# A Helical Minibinder Against an HTH psq-Type Domain

## The starting interface

The starting design is a 64-residue minibinder of two helices joined by a loop. Its first helix lies along a largely hydrophobic stretch of the target, an HTH psq-type domain-containing protein from Pleosporaceae. The loop meets a basic patch, and the second helix runs back toward a proline-rich target loop.

Target sequence: MTALAKAIAAIDSQDTEGQLSYRTAAKKFSIKVTTLTRRHQNKTQLLAAAAAKRQLLTPPQESELVKYIEKLLDRGLPPSRAIVKNYIAVIVE

Starting design: STIRKKIIRVLINIVNNQLLIIKIIEIKAQNPDEDDPEAEEFLAALEKEVDKDFDELEKLFKKL

Structure prediction before any mutation:
């Protein structure tokens, strides 16, 4: 377990009253505060994205996807990897 | 039908997981030289889940 990983674990393990700052954790584990801050914020973004997993589609987007899927099924068209990739490209654009 | 409802749920899960995969790739691109094994494990798990869901989708569509 790297010094960077240990510093992040120390920050995440603090209770609400004893929360360890980036500066203090960086000093304790002898790493750059900018590296620690960037890595921890990246981890926080990933955890937020994971928690929102089923909510990445907005309710209107989910409704439109359901309508699209139902049209495919009414026509007997198999929902393939290519169909999904094309739909994702539209959403992302 | 029950099969139809299952197909819809599996496809929604696939789309949400693929959007999450794209988001993780974008976050990783912001820090290209950083080693983040937790993020790599999560990405691999999502990709495996998507593959399983496409396999399930094929099975469900054959029953339709």
């Amino acid at each position: 377990m790297t010094a960077l990983a240990k510093a992040i674990a120390a920050i995440d393990s603090q209770d609400t009253e004893g929360q360890l700052s980036y500066r203090t954790a960086a000093k304790k584990f002898s790493i750059k505060v900018t590296t620690l801050t960037r890595r921890h914020q990246n981890k926080t973004q990933l955890l937020a994205a994971a928690a929102a997993k089923r909510q990445l589609l907005t309710p209107p987007q989910e409704s439109e996807l359901v309508k699209y899927i139902e049209k495919l099924l009414d026509r007997g068209l198999p929902p393939s990897r290519a169909i999904v990739k094309n739909y994702i490209a539209v959403i992302v654009e | 039908s029950t099969i139809r409802k299952k197909i819809i749920r599996v496809l929604i899960n696939i789309v949400n997981n693929q959007l999450l995969i794209i988001k993780i790739i974008e976050i990783k691109a912001q820090n290209p030289d950083e080693d983040d094994p937790e993020a790599e494990e999560f990405l691999a798990a999502l990709e495996k889940e998507v593959d399983k869901d496409f396999d399930e989708l094929e099975k469900l569509f054959k029953k339709l």

All structures and binding outcomes here come from computation, and none has been measured. Each round alters the template, the best design so far, which carries on unchanged unless a replacement is noted. Swapped residues always belong to the binder.

## The binder's helical faces

Round 1 puts lysine in place of Ile7, which rests on target Leu73, and phenylalanine in place of Leu57, which grazes target Pro79. Binding is predicted to be far weaker. The ring reaches target Pro78 and Pro79, and lysine still meets Leu73, but the first helix loses contact with target Leu57, Glu62 and Val66. Either charge or bulk may be displacing it.

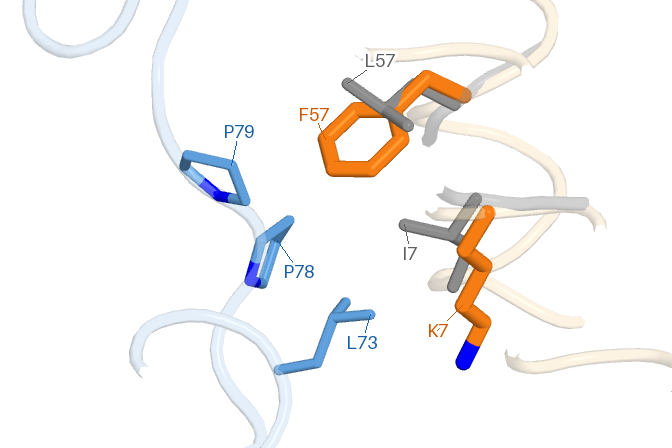
Lys7 and Phe57 near target Leu73, Pro78 and Pro79, with old side chains gray, new ones orange and target residues blue. Dashes in these pictures mark polar contacts in a single prediction; the discussion ignores those that don't recur across predictions.

Round 2 tries glutamate in place of Leu19, which lies against target Leu56, Leu57 and Ile88, and methionine in place of Leu46, which skims target Lys53. The design is far inferior by the score. No reliable binding arrangement emerges, plausibly because a carboxylate is costly to bury among hydrophobic residues.

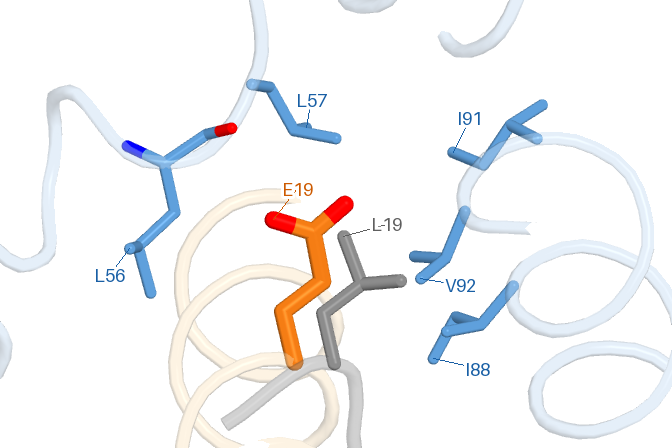
Glutamate in place of Leu19, with target Leu56, Leu57 and Ile88.

In round 3, valine stands in place of Arg4, which touches target Leu73, pairs with Asp74 and hydrogen-bonds to the Glu70 backbone. Glutamate goes in place of Leu20, which covers target Ala49, Ala50, Lys53 and Leu56. The pair is predicted to diminish binding. Valine keeps only Leu73 and glutamate hardly engages its patch, so lost polar bonds or lost packing could be responsible.

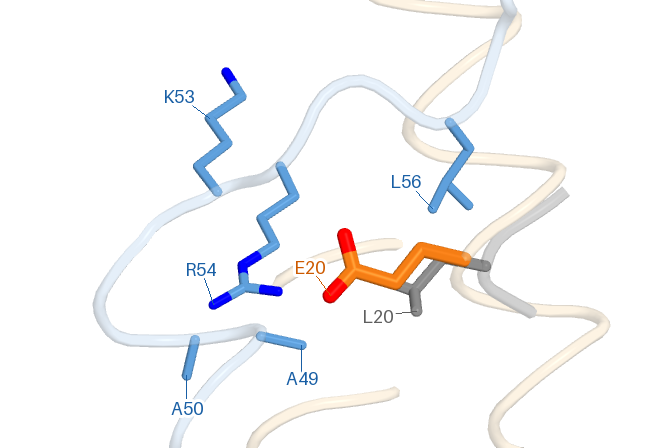
Glutamate in place of Leu20, beside target Ala49, Ala50 and Leu56.

## The connecting loop and flanking helices

Round 4 brings phenylalanine in place of Glu34, which pairs with target Arg38 and touches Arg39, and valine in place of Leu57, at the edge of target Pro79. This design is predicted to bind more tightly and becomes the template. Phe34 settles against target Asn42 and Leu46, and Val57 against Pro79. The added packing may outweigh the forfeited salt bridge.

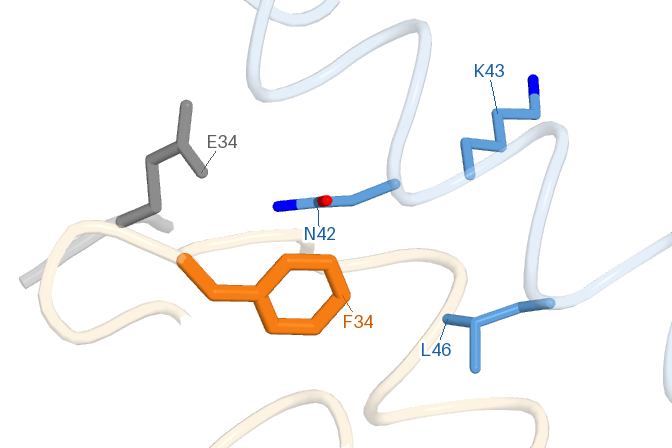
Phenylalanine in place of Glu34 near target Asn42, Lys43 and Leu46, with the old binder overlaid on the new pose.

Round 5 sets valine in place of Ile24, which contacts target Leu46, and histidine in place of Asp36, a salt-bridge partner of target Arg39. The swaps are predicted to be harmless. Valine retains Leu46 while histidine finds no lasting partner, suggesting that the bridge is dispensable.

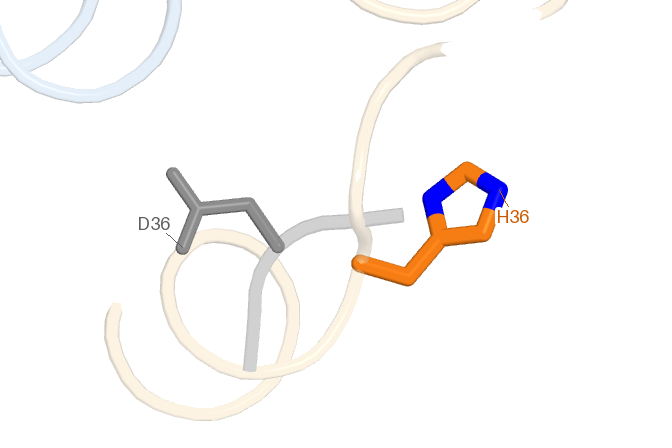
Histidine in place of Asp36, with the old binder overlaid on the new pose and no target residue near enough to draw.

Round 6 has valine in place of Ile8, which spans target Val66, Ile69 and Glu70, and tyrosine in place of Glu38, which has no regular partner. Predicted binding holds level. Valine reaches only Val66 and tyrosine gains target Lys43, so the effects may be small or may cancel.

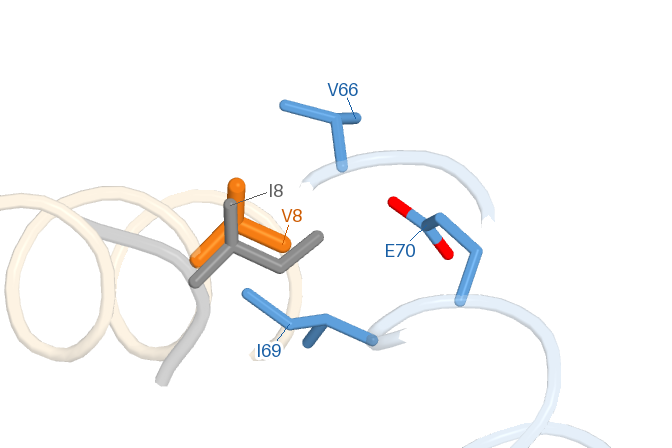
Valine in place of Ile8, facing target Val66, Ile69 and Glu70.

## Around target Arg81

Round 7 introduces glutamate in place of Asp51, which pairs with target Arg81, and isoleucine in place of Phe54, which leans on target Arg81 and Val84. The model predicts weaker binding. The salt bridge survives, but isoleucine misses Val84, making the lost ring the likelier cause.

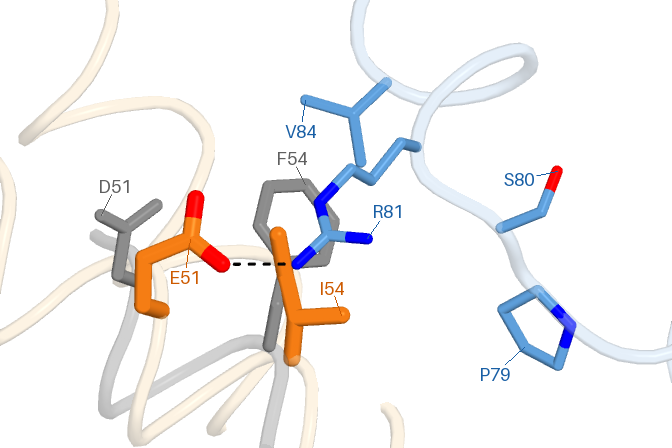
Ile54 and Glu51 near target Arg81 and Val84.

Round 8 uses glutamate in place of the same Phe54, with aspartate in place of Leu64, which brushes target Leu73. The combination is predicted to be very harmful. Glu54 forms a salt bridge with target Arg81 but also misses Val84, and Asp64 makes no stable contact. Charge pairing appears a poor substitute for hydrophobic cover.

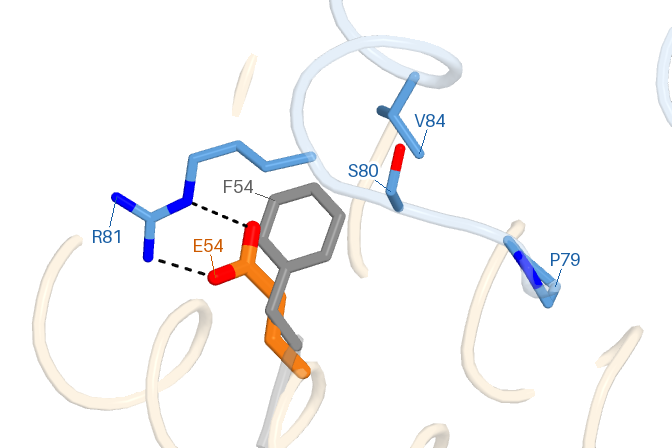
Glutamate in place of Phe54, beside target Arg81 and Val84.

## The interface margins and central patch

Round 9 puts methionine in place of Thr2, which is clear of the target, and proline in place of Asp35, which just reaches target Arg39. By the score, little changes. Met2 stays unengaged, and a backbone hydrogen bond from Pro35 to Arg39 brings no evident benefit.

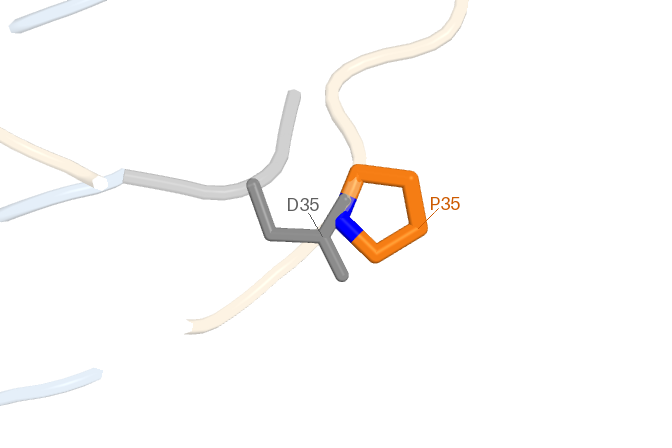
Proline in place of Asp35, with no target residue near enough to draw.

Round 10 takes glutamine in place of Leu11, which sits against target Ile69 and Pro79, and histidine in place of Leu19, against target Leu56 and Leu57. The design is predicted to bind much more weakly. As in round 2, the model cannot place the binder reliably. Both failures put a polar group at position 19, which probably needs a hydrocarbon side chain, though neither tests it alone.

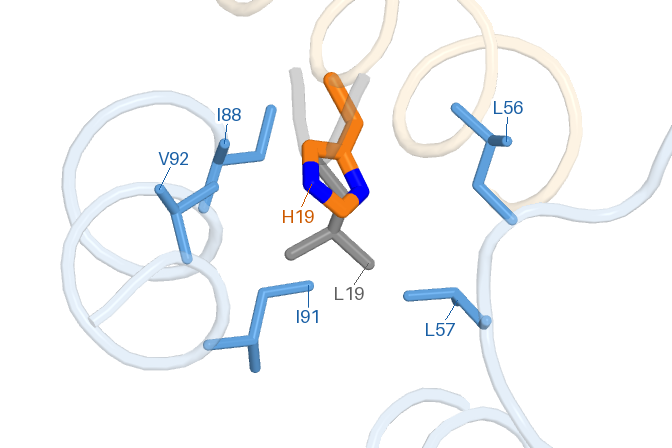
Histidine in place of Leu19, with target Leu56, Leu57 and Ile88.

Round 11 combines methionine in place of Phe42, which touches target Ala50, with histidine in place of Phe61, which covers target Leu73 and the Gly76 to Pro79 loop. Predicted binding is essentially unchanged. Methionine keeps Ala50, while histidine retains only Pro78. The contacts do not explain this tolerance.

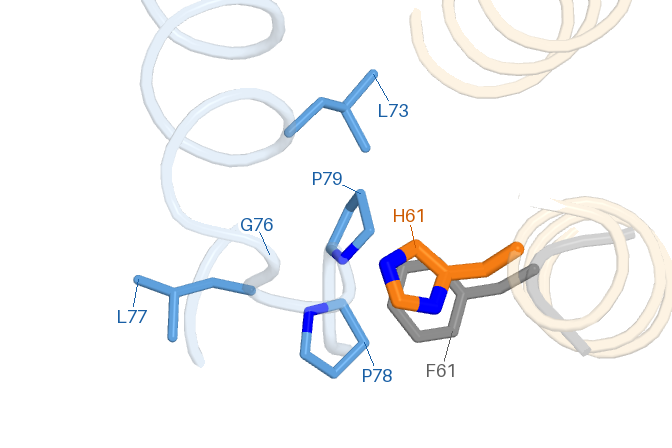
Histidine in place of Phe61, by target Leu73 and Gly76 to Pro79.

Round 12 installs arginine in place of Asn16, which contacts target Leu57, and asparagine in place of Asp36, the partner of target Arg39. Together they are predicted to boost binding, and the design becomes the template. Arg16 stretches along target Lys53, Arg54 and Leu57, hydrogen-bonds to the backbone of the latter two, and pairs with Glu62. Asn36 hydrogen-bonds to target Asn42. Arginine's reach and charged tip offer a plausible explanation.

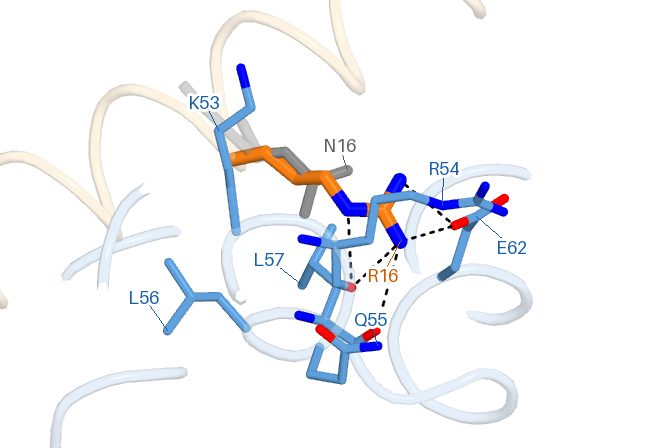
Arginine in place of Asn16, among target Lys53, Arg54, Leu57 and Glu62.

## Around target Leu73 and Pro79

Round 13 places asparagine in place of Arg4, with its links to target Glu70, Leu73 and Asp74, and methionine in place of Leu11, on target Ile69 and Pro79. The result ties with the template by the score. Methionine preserves leucine's contacts, whereas asparagine keeps only Leu73. The polar bonds of Arg4 thus seem optional, shifting suspicion for round 3 toward Glu20.

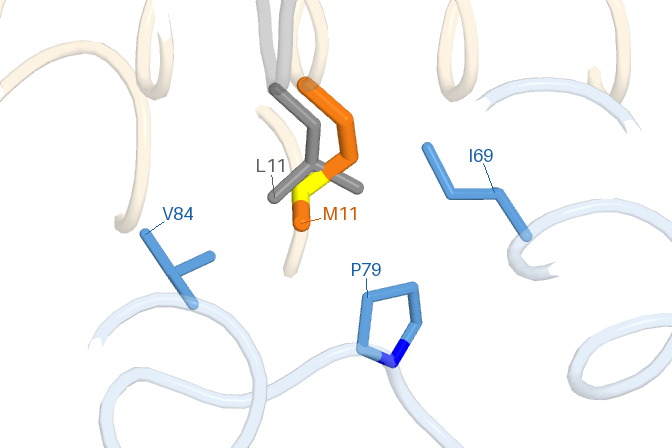
Methionine in place of Leu11, near target Ile69, Pro79 and Val84.

Round 14 tests methionine in place of Glu38, now touching target Lys43, and tryptophan in place of Phe61, on target Leu73 and the adjoining loop. No real change in binding is predicted. Methionine adds target Leu46, and tryptophan covers the same residues as phenylalanine, so its extra bulk apparently buys little.

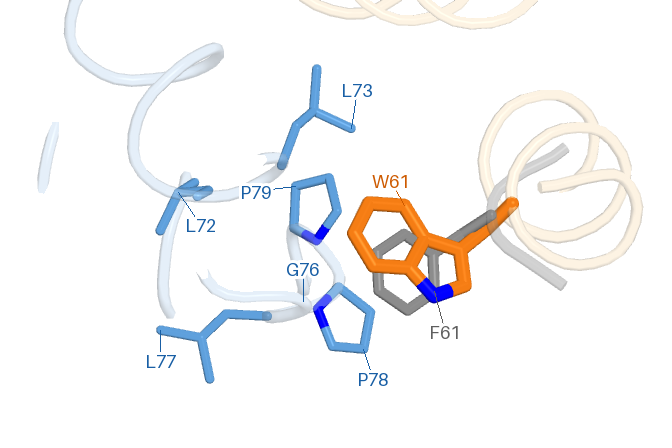
Tryptophan in place of Phe61, against target Leu73 and Gly76 to Pro79.

Round 15 again has valine in place of Ile8, on target Val66, Ile69 and Glu70, now with leucine in place of the loop-covering Phe61. The pair is predicted to be harmless. Valine holds only Val66 and leucine only target Pro78 and Pro79, implying that both positions have contact to spare.

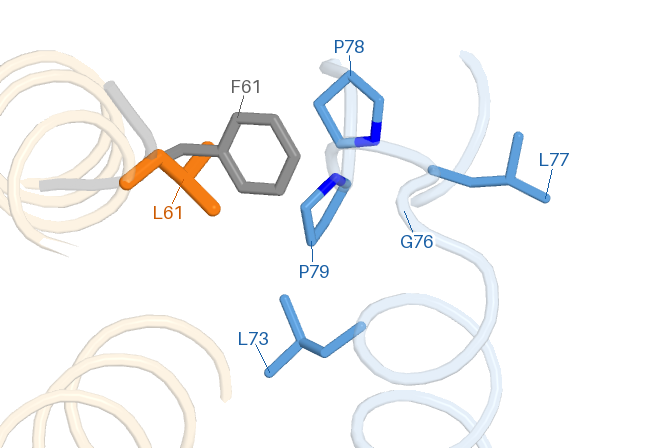
Leucine in place of Phe61, near target Leu73, Pro78 and Pro79.

Round 16 puts leucine in place of Ile7, on target Leu73, and glutamine in place of Pro37, on target Arg39. The score rates it about equal. Leucine preserves the hydrophobic contact, and glutamine's loss of Arg39 seems to cost little.

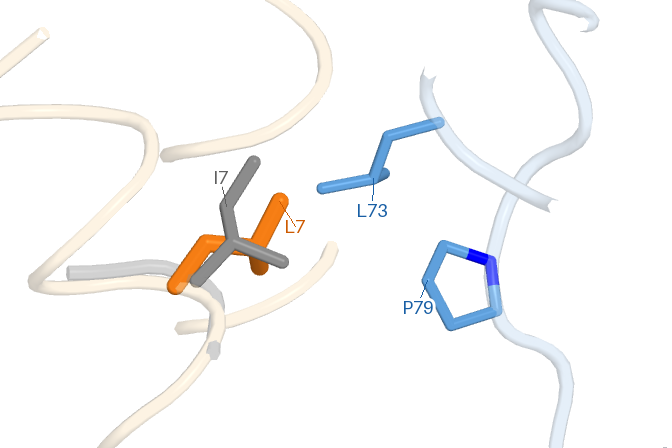
Leucine in place of Ile7, near target Leu73 and Pro79.

## Target Glu62 and the Leu46 helix

Round 17 returns asparagine in place of Arg16, which bridges to target Glu62 and lies along Lys53, Arg54 and Leu57. It adds tyrosine in place of Leu64, at the fringe of target Leu73. The design is inferior by the score. Tyrosine rests on Leu73, and asparagine still bonds to the target backbone but loses Lys53, Arg54 and Glu62. This supports a role for arginine in round 12, although tyrosine could contribute to the decline.

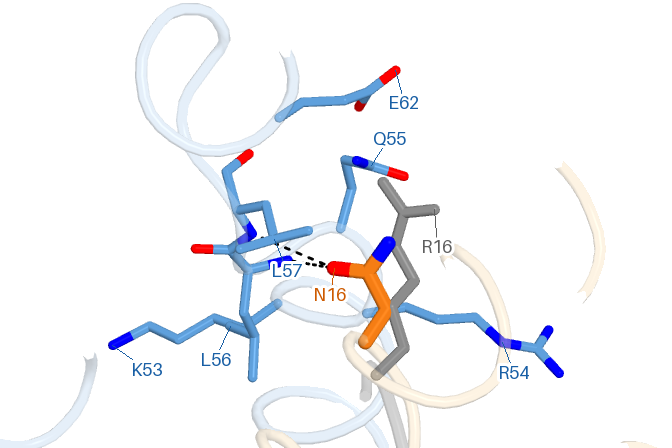
Asparagine in place of Arg16, near target Arg54, Leu57 and Glu62.

Round 18 brings methionine in place of both Pro37, on target Arg39, and Phe42, on target Leu46 and Ala50. The swaps are predicted to be helpful and enter the template. Met37 has no consistent partner and Met42 keeps only Leu46, but binder Gln30 and Asn31 gain hydrogen bonds to target Gln45 and Arg38, respectively. The loop region may settle better. Neither swap earns sole credit, since rounds 11 and 16 altered these positions in other combinations without gain.

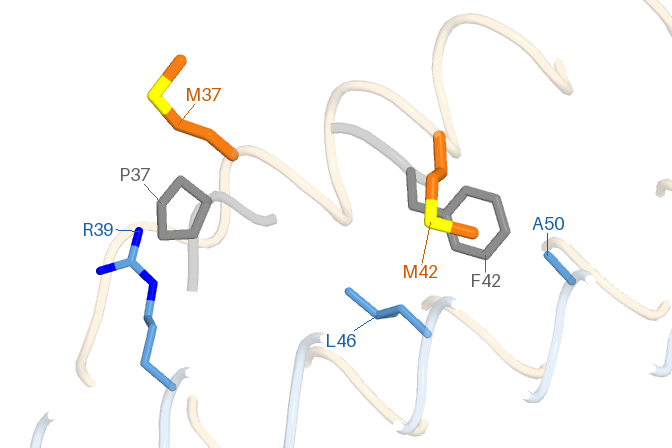
Met37 and Met42 with target Arg39, Leu46 and Ala50.

Round 19 tries methionine in place of Ile22, which skirts target Ile88 and Val92, and glutamine in place of Lys23, which grazes target Ala49. Predicted binding stays much the same. Contacts with Val92 and Ala49 become firmer, perhaps offset by binder Leu20 losing target Leu56.

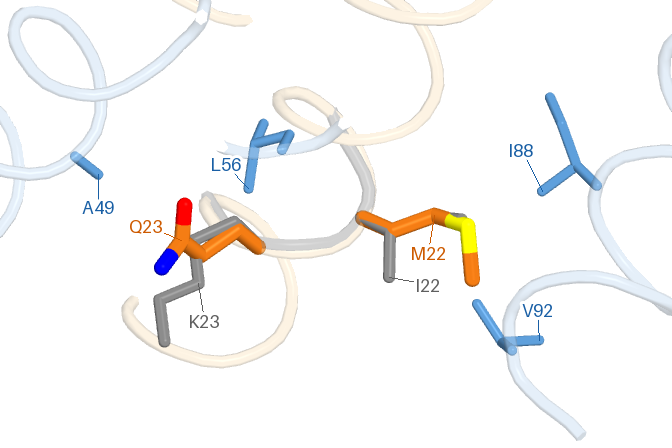
Met22 and Gln23 near target Ala49, Ile88 and Val92.

## What the target favors

The best design comes from round 18 and is predicted to bind far more tightly than the start. It carries Arg16, Phe34, Asn36, Met37, Met42 and Val57.

Final design: STIRKKIIRVLINIVRNQLLIIKIIEIKAQNPDFDNMEAEEMLAALEKEVDKDFDEVEKLFKKL

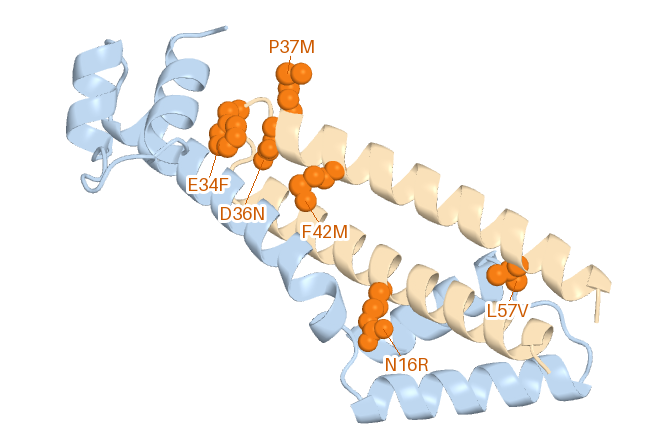
The final complex, with the target pale blue, the binder pale orange and side chains that differ from the start as orange spheres.

Because every swap is paired, individual preferences remain inferences. The predictions favor a hydrophobic binder face: leucine or methionine at 11 for target Ile69 and Pro79, leucine at 19 and 20 for the surface around target Leu56, and phenylalanine at 54 for target Arg81 and Val84. Near target Leu73 and Pro79, they favor an aliphatic residue at 7 and valine at 57.

Arginine is preferred at binder position 16, where it reaches target Glu62. The binder loop and its neighbors fare best with Phe34, Asn36, Met37 and Met42, while positions 4, 8, 38 and 61 tolerate some variation. The predictions argue against polar or charged groups at 11, 19, 20 and 54, even where a salt bridge is available, and against combining lysine at 7 with a bulky ring at 57.